# Designing a minibinder against a ricin B lectin domain

Our target is a ricin B lectin domain-containing protein from Kitasatospora.

Target sequence: MALGSRTAAAVLGLGLALTVGVPTAGASSSRPYPDVISLGSNTGHCLEIALGDRTNGATARQWDCWYGTNQRWSVAAGPAGSLVNVSTGKCLEVPLGDHNNGTTVRQWDCWGGPNQKWDWTHIPGAGYTLRNADSGKCLEIALGNYSNGAPGRQWDCWSGDNQDWFPLG

Starting binder sequence: MSPEQRRFWIRLLEALLRSRGLLDDPSFDKRAFYRFAIAEYERTGRMRPRRVVDAYLAEQAAR

Predicted complex (target, then binder):
């Protein structure tokens, strides 16, 4: 019954989080999902940039998942913490300094700023929140909006289902 | 539900079952769950993965 210092020393080095999601697993690659993913929304859609739109400022939006490269995001191709659209090579961002609820998220040339960094937090028994490092706000689709084309936006993190994202390989 | 919507729905539910430790649980009947989840989508028109998993588990516990 003693889980003493041995547990603390050997196991806790990387593993004791006894946490699914986990210190041991987290230490080396840290992610339980691959480097290229689709982001599944709680409304049954994928976050995308519209097919063929390579412009800075193009809105990220939800759409029926068909897994085209415009619906694929690399967590590894760009600066640390970025999400790079596979089709366009651009980063998901909130405009730098925009801390308002409701601001749509967009793509922009990757430059490594905090507005292009997303902190992932696992929701036990669900998916992840993605919090923008500049604004401190969470990526969401507006509550109750099931339409193709609904914009991704930032909003105060409140743990609602509409802020729950599923990285799909 | 189109075949592509069905594949997407199943993959989304799979991610959620994995998060809950149910995906590899031999006592969890995934096929029965997926049928339940497809039926719920056909009834409601909505993919609410947390709610569908919670409803299924509550129904199983009531047996």
């Amino acid at each position: 019954m003693a889980l003493g210092s041995r547990t603390a020393a050997a196991v806790l080095g990387l593993g004791l989080a006894l946490t699914v999601g986990v210190p041991t697993a987290g230490a080396s690659s840290s992610r339980p999902y691959p480097d290229v993913i689709s982001l599944g929304s709680n409304t049954g859609h994928c976050l995308e940039i519209a097919l063929g739109d390579r412009t800075n400022g193009a809105t990220a939006r939800q759409w029926d998942c068909w897994y085209g490269t415009n619906q694929r995001w690399s967590v590894a191709a760009g600066p640390a913490g970025s999400l790079v659209n596979v089709s366009t090579g651009k980063c998901l961002e909130v405009p730098l300094g925009d801390h308002n609820n409701g601001t749509t998220v967009r793509q922009w040339d990757c430059w490594g700023g905090p507005n292009q960094k997303w902190d992932w937090t696992h929701i036990p028994g669900a998916g992840y929140t993605l919090r923008n490092a500049d604004s401190g706000k969470c990526l969401e689709i507006a509550l109750g909006n099931y339409s193709n084309g609904a914009p991704g936006r930032q909003w105060d993190c409140w743990s609602g289902d509409n802020q729950d994202w599923f990285p799909l390989g | 539900m189109s075949p592509e919507q069905r594949r997407f729905w199943i993959r989304l539910l799979e991610a959620l079952l994995r998060s809950r430790g149910l995906l590899d649980d031999p006592s969890f009947d995934k096929r029965a769950f997926y049928r339940f989840a497809i039926a719920e989508y056909e009834r409601t028109g909505r993919m609410r993965p947390r709610r569908v998993v919670d409803a299924y588990l509550a129904e199983q516990a009531a047996r």

The structures here are computed rather than measured, so read every effect on binding as a prediction.

## 1. S to L at position 19

We begin in the binder's first helix with S to L at position 19, which is expected to hurt. Leucine replaces a small hydroxyl group with hydrophobic bulk, but neither version docks reliably, so we have no contacts to explain the result. We keep the starting design.

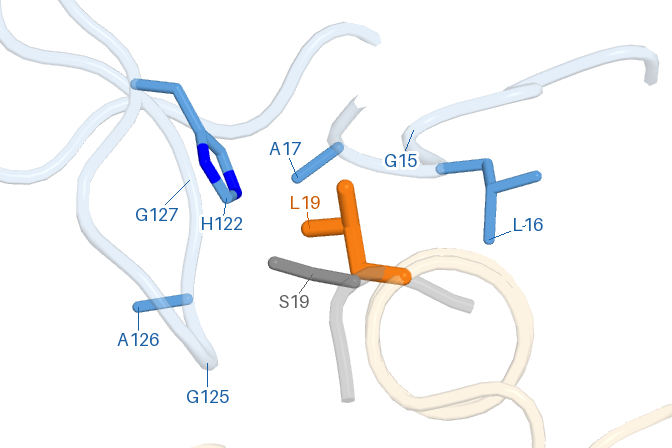
S to L at position 19 near target H122, G125 and A126, with the old side chain gray, the new one orange and target residues blue. These views use one predicted model apiece and draw its polar contacts as dashes; the text counts only contacts that most of the models share.

## 2. M to E at position 47

Next comes M to E at position 47, in a binder loop. It comes out behind in the prediction. Again neither binder has a dependable placement, so we cannot say what the new charge meets. The methionine stays.

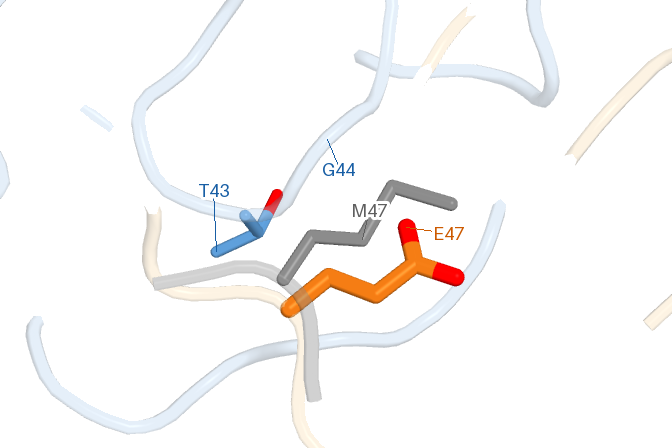
M to E at position 47, beside target T43 and G44.

## 3. Positions 19, 20 and 54

This variant combines S to N at position 19 and R to E at position 20, both in helix 1, with D to E at position 54 in helix 3. It comes out far ahead in the prediction.

Now we have an interface to read. Binder N19 rests against target H122 and Y128, hydrogen bonding to the tyrosine. Binder E20 touches target P124 and hydrogen bonds to H122 and the G125 backbone. Binder E54 makes no consistent contact, which suggests the helix 1 pair matters more, though the substitutions arrive together. We carry all three forward.

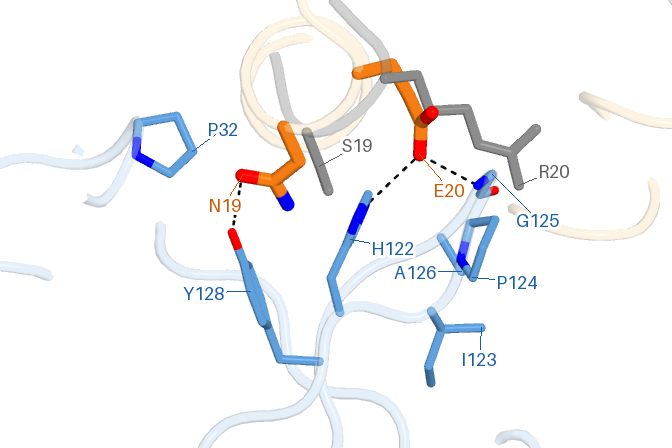
S to N at position 19 and R to E at position 20 near target H122, P124, G125 and Y128, with the old binder overlaid on the new pose.

## 4. F to T at position 8

With F to T at position 8, in helix 1, the prediction comes out about level. Phenylalanine covers target G40, G44, C65 and L168. The smaller threonine keeps G44 and C65 and adds a hydrogen bond to target Y67. The binder shifts, bringing its L12, R46 and R50 against target G40, Y146 and D161 respectively, while its V53 leaves target G125. Gains and losses seem to cancel, and we retain F8.

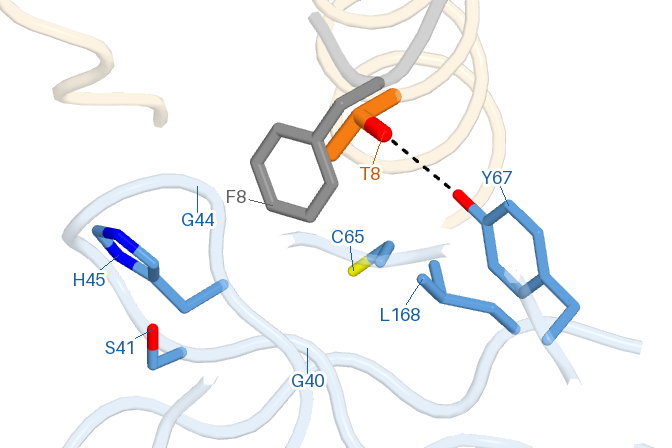
F to T at position 8, among target G40, G44, C65, Y67 and L168.

## 5. Positions 16, 48 and 50

Here we make L to I at position 16 in helix 1, R to D at position 48 in the loop, and R to E at position 50 in helix 3. Together they are expected to hurt badly.

Beforehand, binder L16 lies against target G125, A126 and F166, and both arginines form salt bridges with target D161. Afterward, the binder has no reliable placement. Putting acids opposite an aspartate plausibly turns attraction into repulsion, though isoleucine's different branching may contribute. We keep none of them.

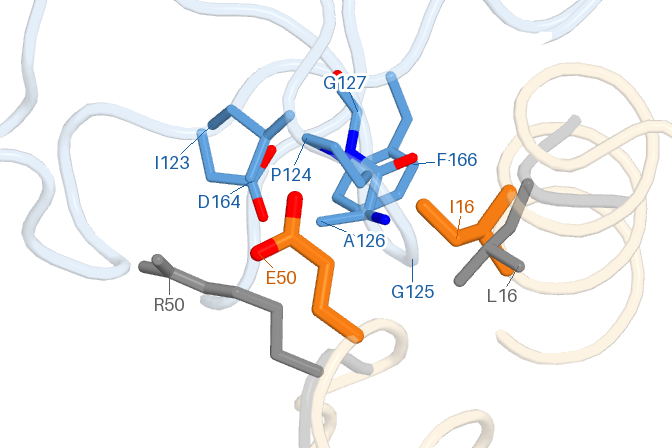
R to E at position 50 and L to I at position 16, overlaid on the earlier pose near target A126, D164 and F166.

## 6. L to Y at position 12

In helix 1, L to Y at position 12 comes out far behind in the prediction. Leucine makes a hydrophobic contact with target F166, whereas the tyrosine variant fails to dock convincingly. A longer, rigid side chain with a polar tip probably fits poorly here, so leucine stays.

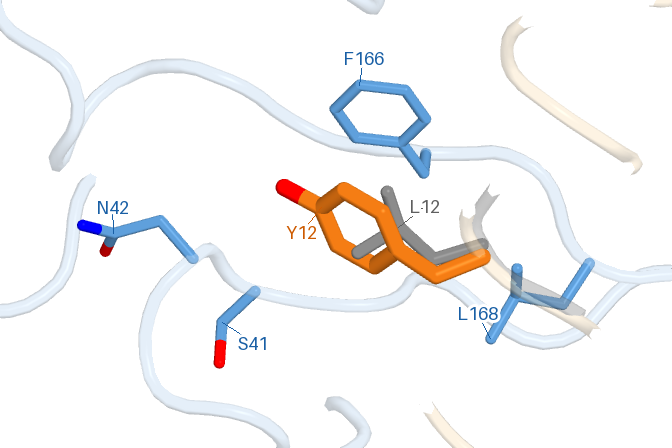
L to Y at position 12, near target N42, F166 and L168.

## 7. R to Y at position 11

What about its neighbor, with R to Y at position 11? This is expected to hurt a great deal. Arginine lies against target Y67, and with tyrosine the binding arrangement becomes uncertain. A stiff ring may be unable to follow arginine's long, flexible path. We keep R11.

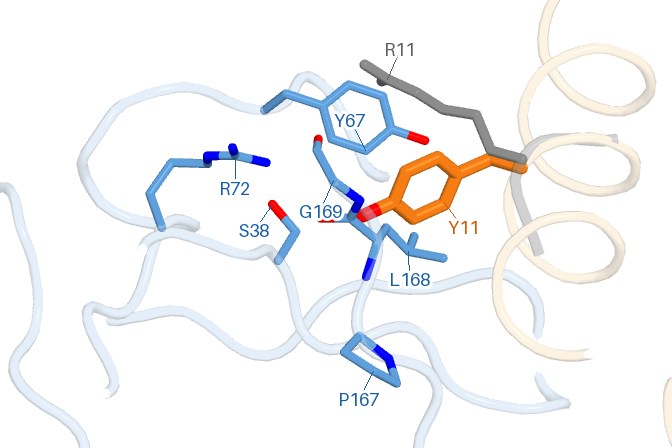
R to Y at position 11, overlaid on the earlier pose near target Y67, R72 and G169.

## 8. R to W at position 50

Over in helix 3, R to W at position 50 puts the variant far behind in the prediction. Arginine touches target I123 and A126, hydrogen bonds to the S159 backbone and pairs with D161. Tryptophan offers bulk without charge, and no trustworthy pose emerges. The site seems to suit a flexible stem with a positive tip, so R50 remains.

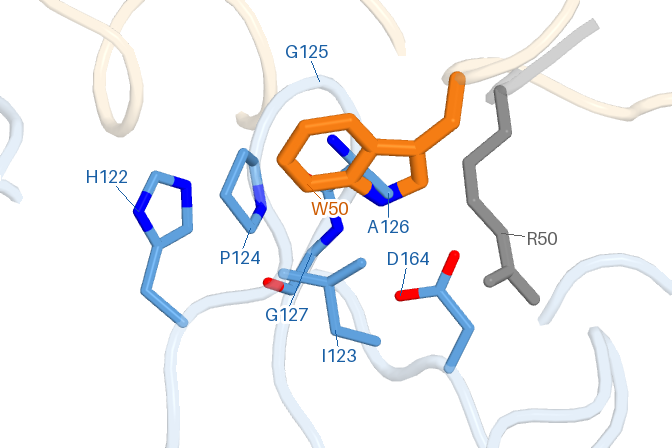
R to W at position 50, overlaid on the earlier pose near target I123, A126 and D164.

## 9. M to N at position 47

Back in the loop, M to N at position 47 is expected to hurt substantially. Methionine only grazes target N42 and G44, while asparagine sits against N42 and hydrogen bonds to its backbone. That looks like a gain, so the contacts do not explain the outcome. We stay with methionine.

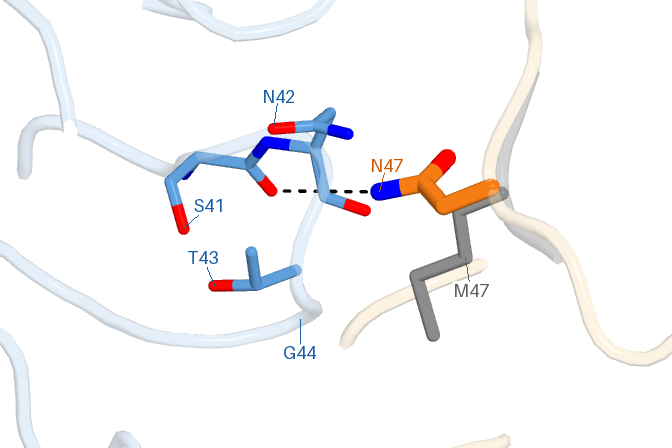
M to N at position 47 near target N42 and G44, with the old binder overlaid on the new pose.

## 10. Positions 19, 20 and 49

Now take N to M at position 19 and E to V at position 20 in helix 1, plus P to H at position 49 in helix 3. The combination comes out far behind in the prediction.

Binder M19 touches target P32, G127 and Y128 but lacks asparagine's hydrogen bond, and V20 makes no lasting contact. Binder H49 keeps proline's contact with target F166, adds N42 and D161, and hydrogen bonds to D164. The pose shifts, letting binder R50 bond to the target's G160 backbone but drawing binder L16 and V53 off target G125. The lost helix 1 hydrogen bonds may outweigh the gains, though we cannot separate the effects. We discard the set.

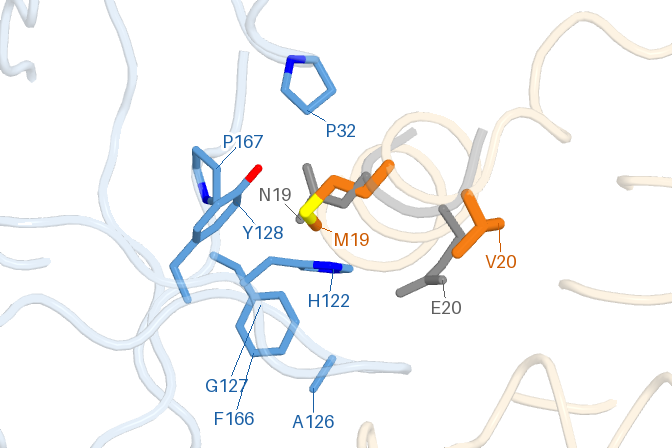
N to M at position 19 and E to V at position 20, near target P32, H122, G127 and Y128.

## 11. E to Q at position 20

Consider E to Q at position 20 alone. It is expected to hurt severely. Glutamate hydrogen bonds to target H122 and the G125 backbone; with glutamine, the binder no longer settles reliably. The two are similar in size, so the carboxylate's charge or its strength as a hydrogen bond acceptor probably matters. E20 stays.

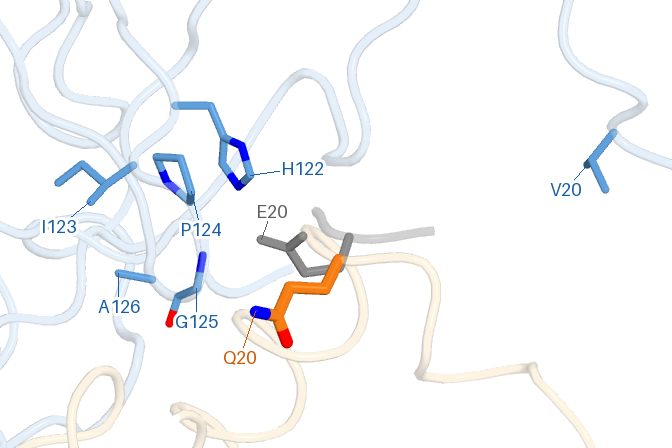
E to Q at position 20, beside target H122, P124 and G125.

## 12. V to F at position 53

In helix 3, V to F at position 53 comes out ahead in the prediction. Both side chains touch target G125, but a flat ring may cover glycine's exposed backbone better. Elsewhere, binder R11 gains a hydrogen bond to the target's G169 backbone, binder A15 meets target F166, and binder E20 closes against target G125. This becomes the best design so far.

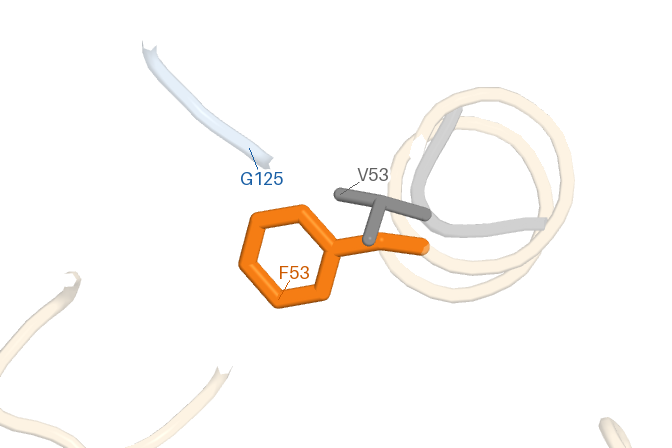
V to F at position 53, next to target G125.

## 13. L to Y at position 12

With F53 in the binder, we revisit L to Y at position 12. Once more it is expected to hurt greatly. Leucine's contact with target F166 gives way to an uncertain pose, strengthening the inference that tyrosine does not fit this space. We keep leucine.

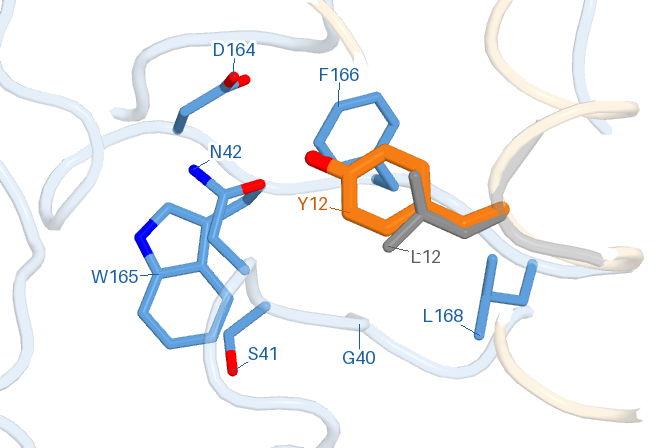
L to Y at position 12, overlaid on the earlier pose near target G40, F166 and L168.

## 14. R to I at position 50

The next variant, R to I at position 50, falls far behind in the prediction. In the best design so far, this arginine rests on target G125 and A126; with isoleucine, docking becomes unreliable. Neither hydrophobic replacement suits this position, which points to a need for arginine's flexible reach or charge. We retain it.

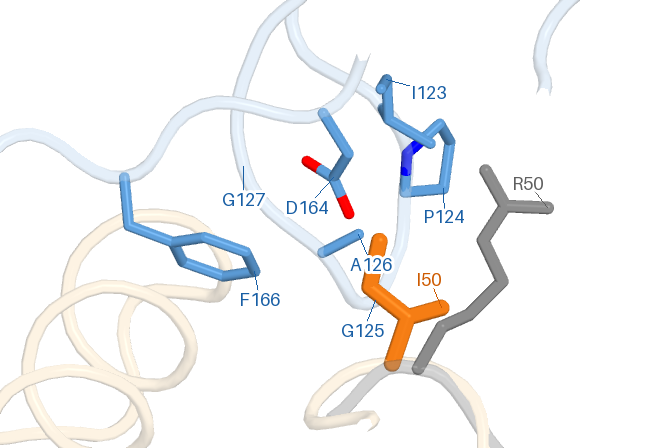
R to I at position 50, overlaid on the earlier pose near target G125, A126 and D164.

## 15. F to H at position 8

Returning to helix 1, F to H at position 8 is expected to hurt considerably. Histidine keeps target G44 and C65 and hydrogen bonds to Y67 and the G44 backbone. Binder L12 takes over target G40 and L168, and binder R46 reaches target Y146. However, binder R11 loses its bond to target G169, and binder R50 leaves target G125. Those losses, or the cost of burying a polar ring, may outweigh the new bonds. We set histidine aside.

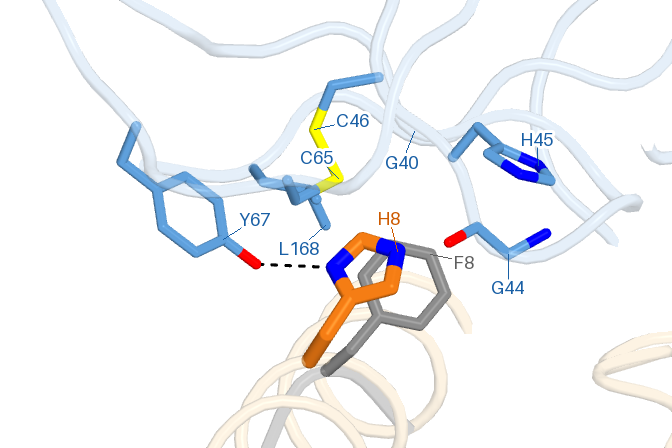
F to H at position 8, among target G44, C65, Y67 and L168.

## 16. R to E at position 11

Reversing a charge in helix 1, R to E at position 11, leaves us far behind in the prediction. Arginine sits near the target's similarly charged R72, so an acid might seem attractive. But arginine also lies along target Y67 and bonds to the G169 backbone, while glutamate only hydrogen bonds to Y67. Those arginine contacts appear to be worth the repulsion, and R11 stays.

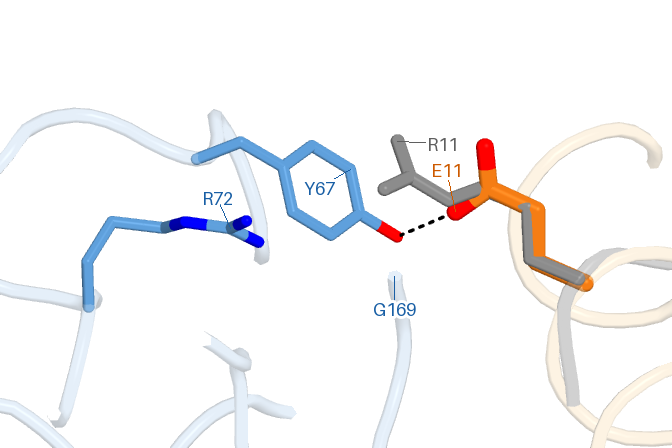
R to E at position 11, with target Y67, R72 and G169.

## 17. F to R at position 8

Now we try F to R at position 8, and it is expected to hurt sharply. Arginine forms a salt bridge with target D64 but abandons G40, G44, C65 and L168. Binder L12, N19 and E20 pick up contacts, yet the hydrogen bonds from binder R11 to target G169 and binder N19 to target Y128 disappear. The salt bridge apparently cannot repay the lost packing, so we drop this variant.

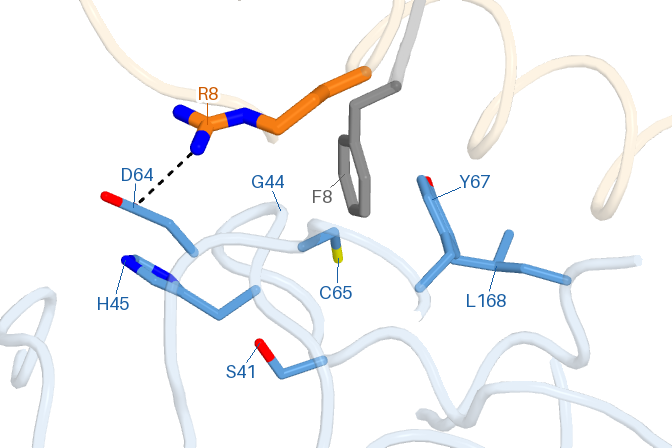
F to R at position 8, near target G44, D64, C65 and Y67.

## 18. F to T at position 8

We repeat F to T at position 8, now in the binder carrying F53. This time it comes out ahead in the prediction.

Threonine again touches target G44 and C65 and hydrogen bonds to Y67. Binder L12 fills in against target G40 and L168, and binder E20 meets target P124, although binder N19 loses its bond to target Y128 and binder R50 leaves target G125. Binder R11 keeps its bond to target G169, which may distinguish threonine from histidine and arginine here. Notice that a substitution's predicted value can depend on the rest of the sequence. We carry T8 forward.

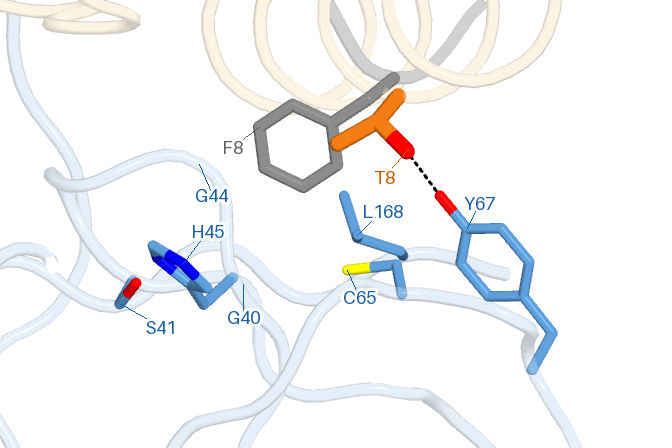
F to T at position 8, with target G40, G44, C65, Y67 and L168.

## 19. Positions 7, 46 and 49

This variant joins R to A at position 7 in helix 1, R to Y at position 46 in the loop, and P to L at position 49 in helix 3. It is expected to hurt heavily.

Alanine loses binder R7's contact with target Y67. Binder Y46 still touches target Y146, and binder L49 keeps target F166 while its backbone bonds to N42. Binder R50 gains a salt bridge with target D161. The lost Y67 contact or proline's lost rigidity could be responsible, but neither is isolated. We adopt none of these.

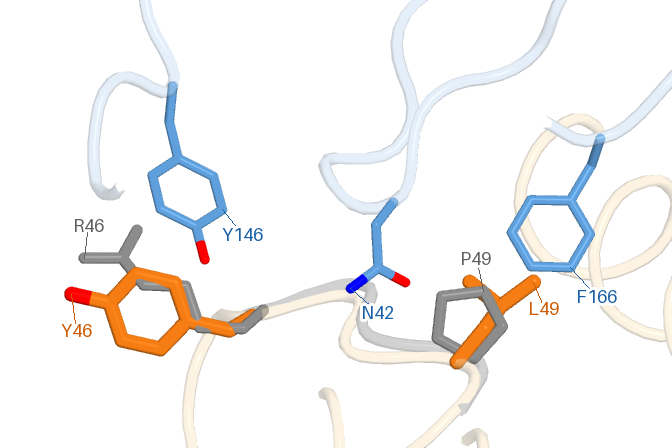
P to L at position 49 and R to Y at position 46 near target N42, Y146 and F166, with the old binder overlaid on the new pose.

## What this target wants from a binder

The overall best is variant 18, which carries T8, N19, E20, F53 and E54. It comes out far ahead of the start in the prediction, with a confidently modeled interface.

Final binder sequence: MSPEQRRTWIRLLEALLRNEGLLDDPSFDKRAFYRFAIAEYERTGRMRPRRVFEAYLAEQAAR

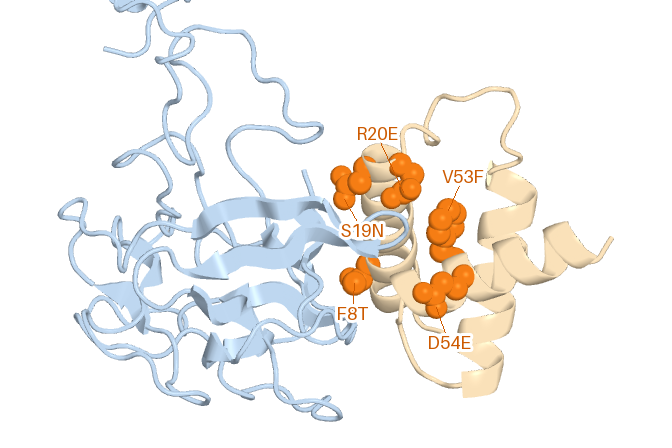
The final complex, with the target pale blue, the binder pale orange and side chains that differ from the start as orange spheres.

Along binder helix 1, the predictions favor arginine at 11 for target Y67 and G169, leucine at 12 for target F166 and L168, and glutamate at 20 for target H122 and G125. Position 8 suits an uncharged side chain against target G44 and C65, with threonine ahead of phenylalanine once F53 is present. In helix 3, they favor arginine at 50 near target D161 and D164, and phenylalanine at 53 over target G125.

Binder R7, L16, N19, R46, R48 and P49 also line the modeled interface, though their individual contributions remain untested. Binder R48 and R51 both pair with target D161, suggesting that this patch wants positive charge.

The predictions argue against tyrosine at binder positions 11 or 12, removing the charge at 20 or 50, an acid at 11, histidine or arginine at 8, and asparagine at 47. They also caution us that a new hydrogen bond or salt bridge does not by itself make a better design.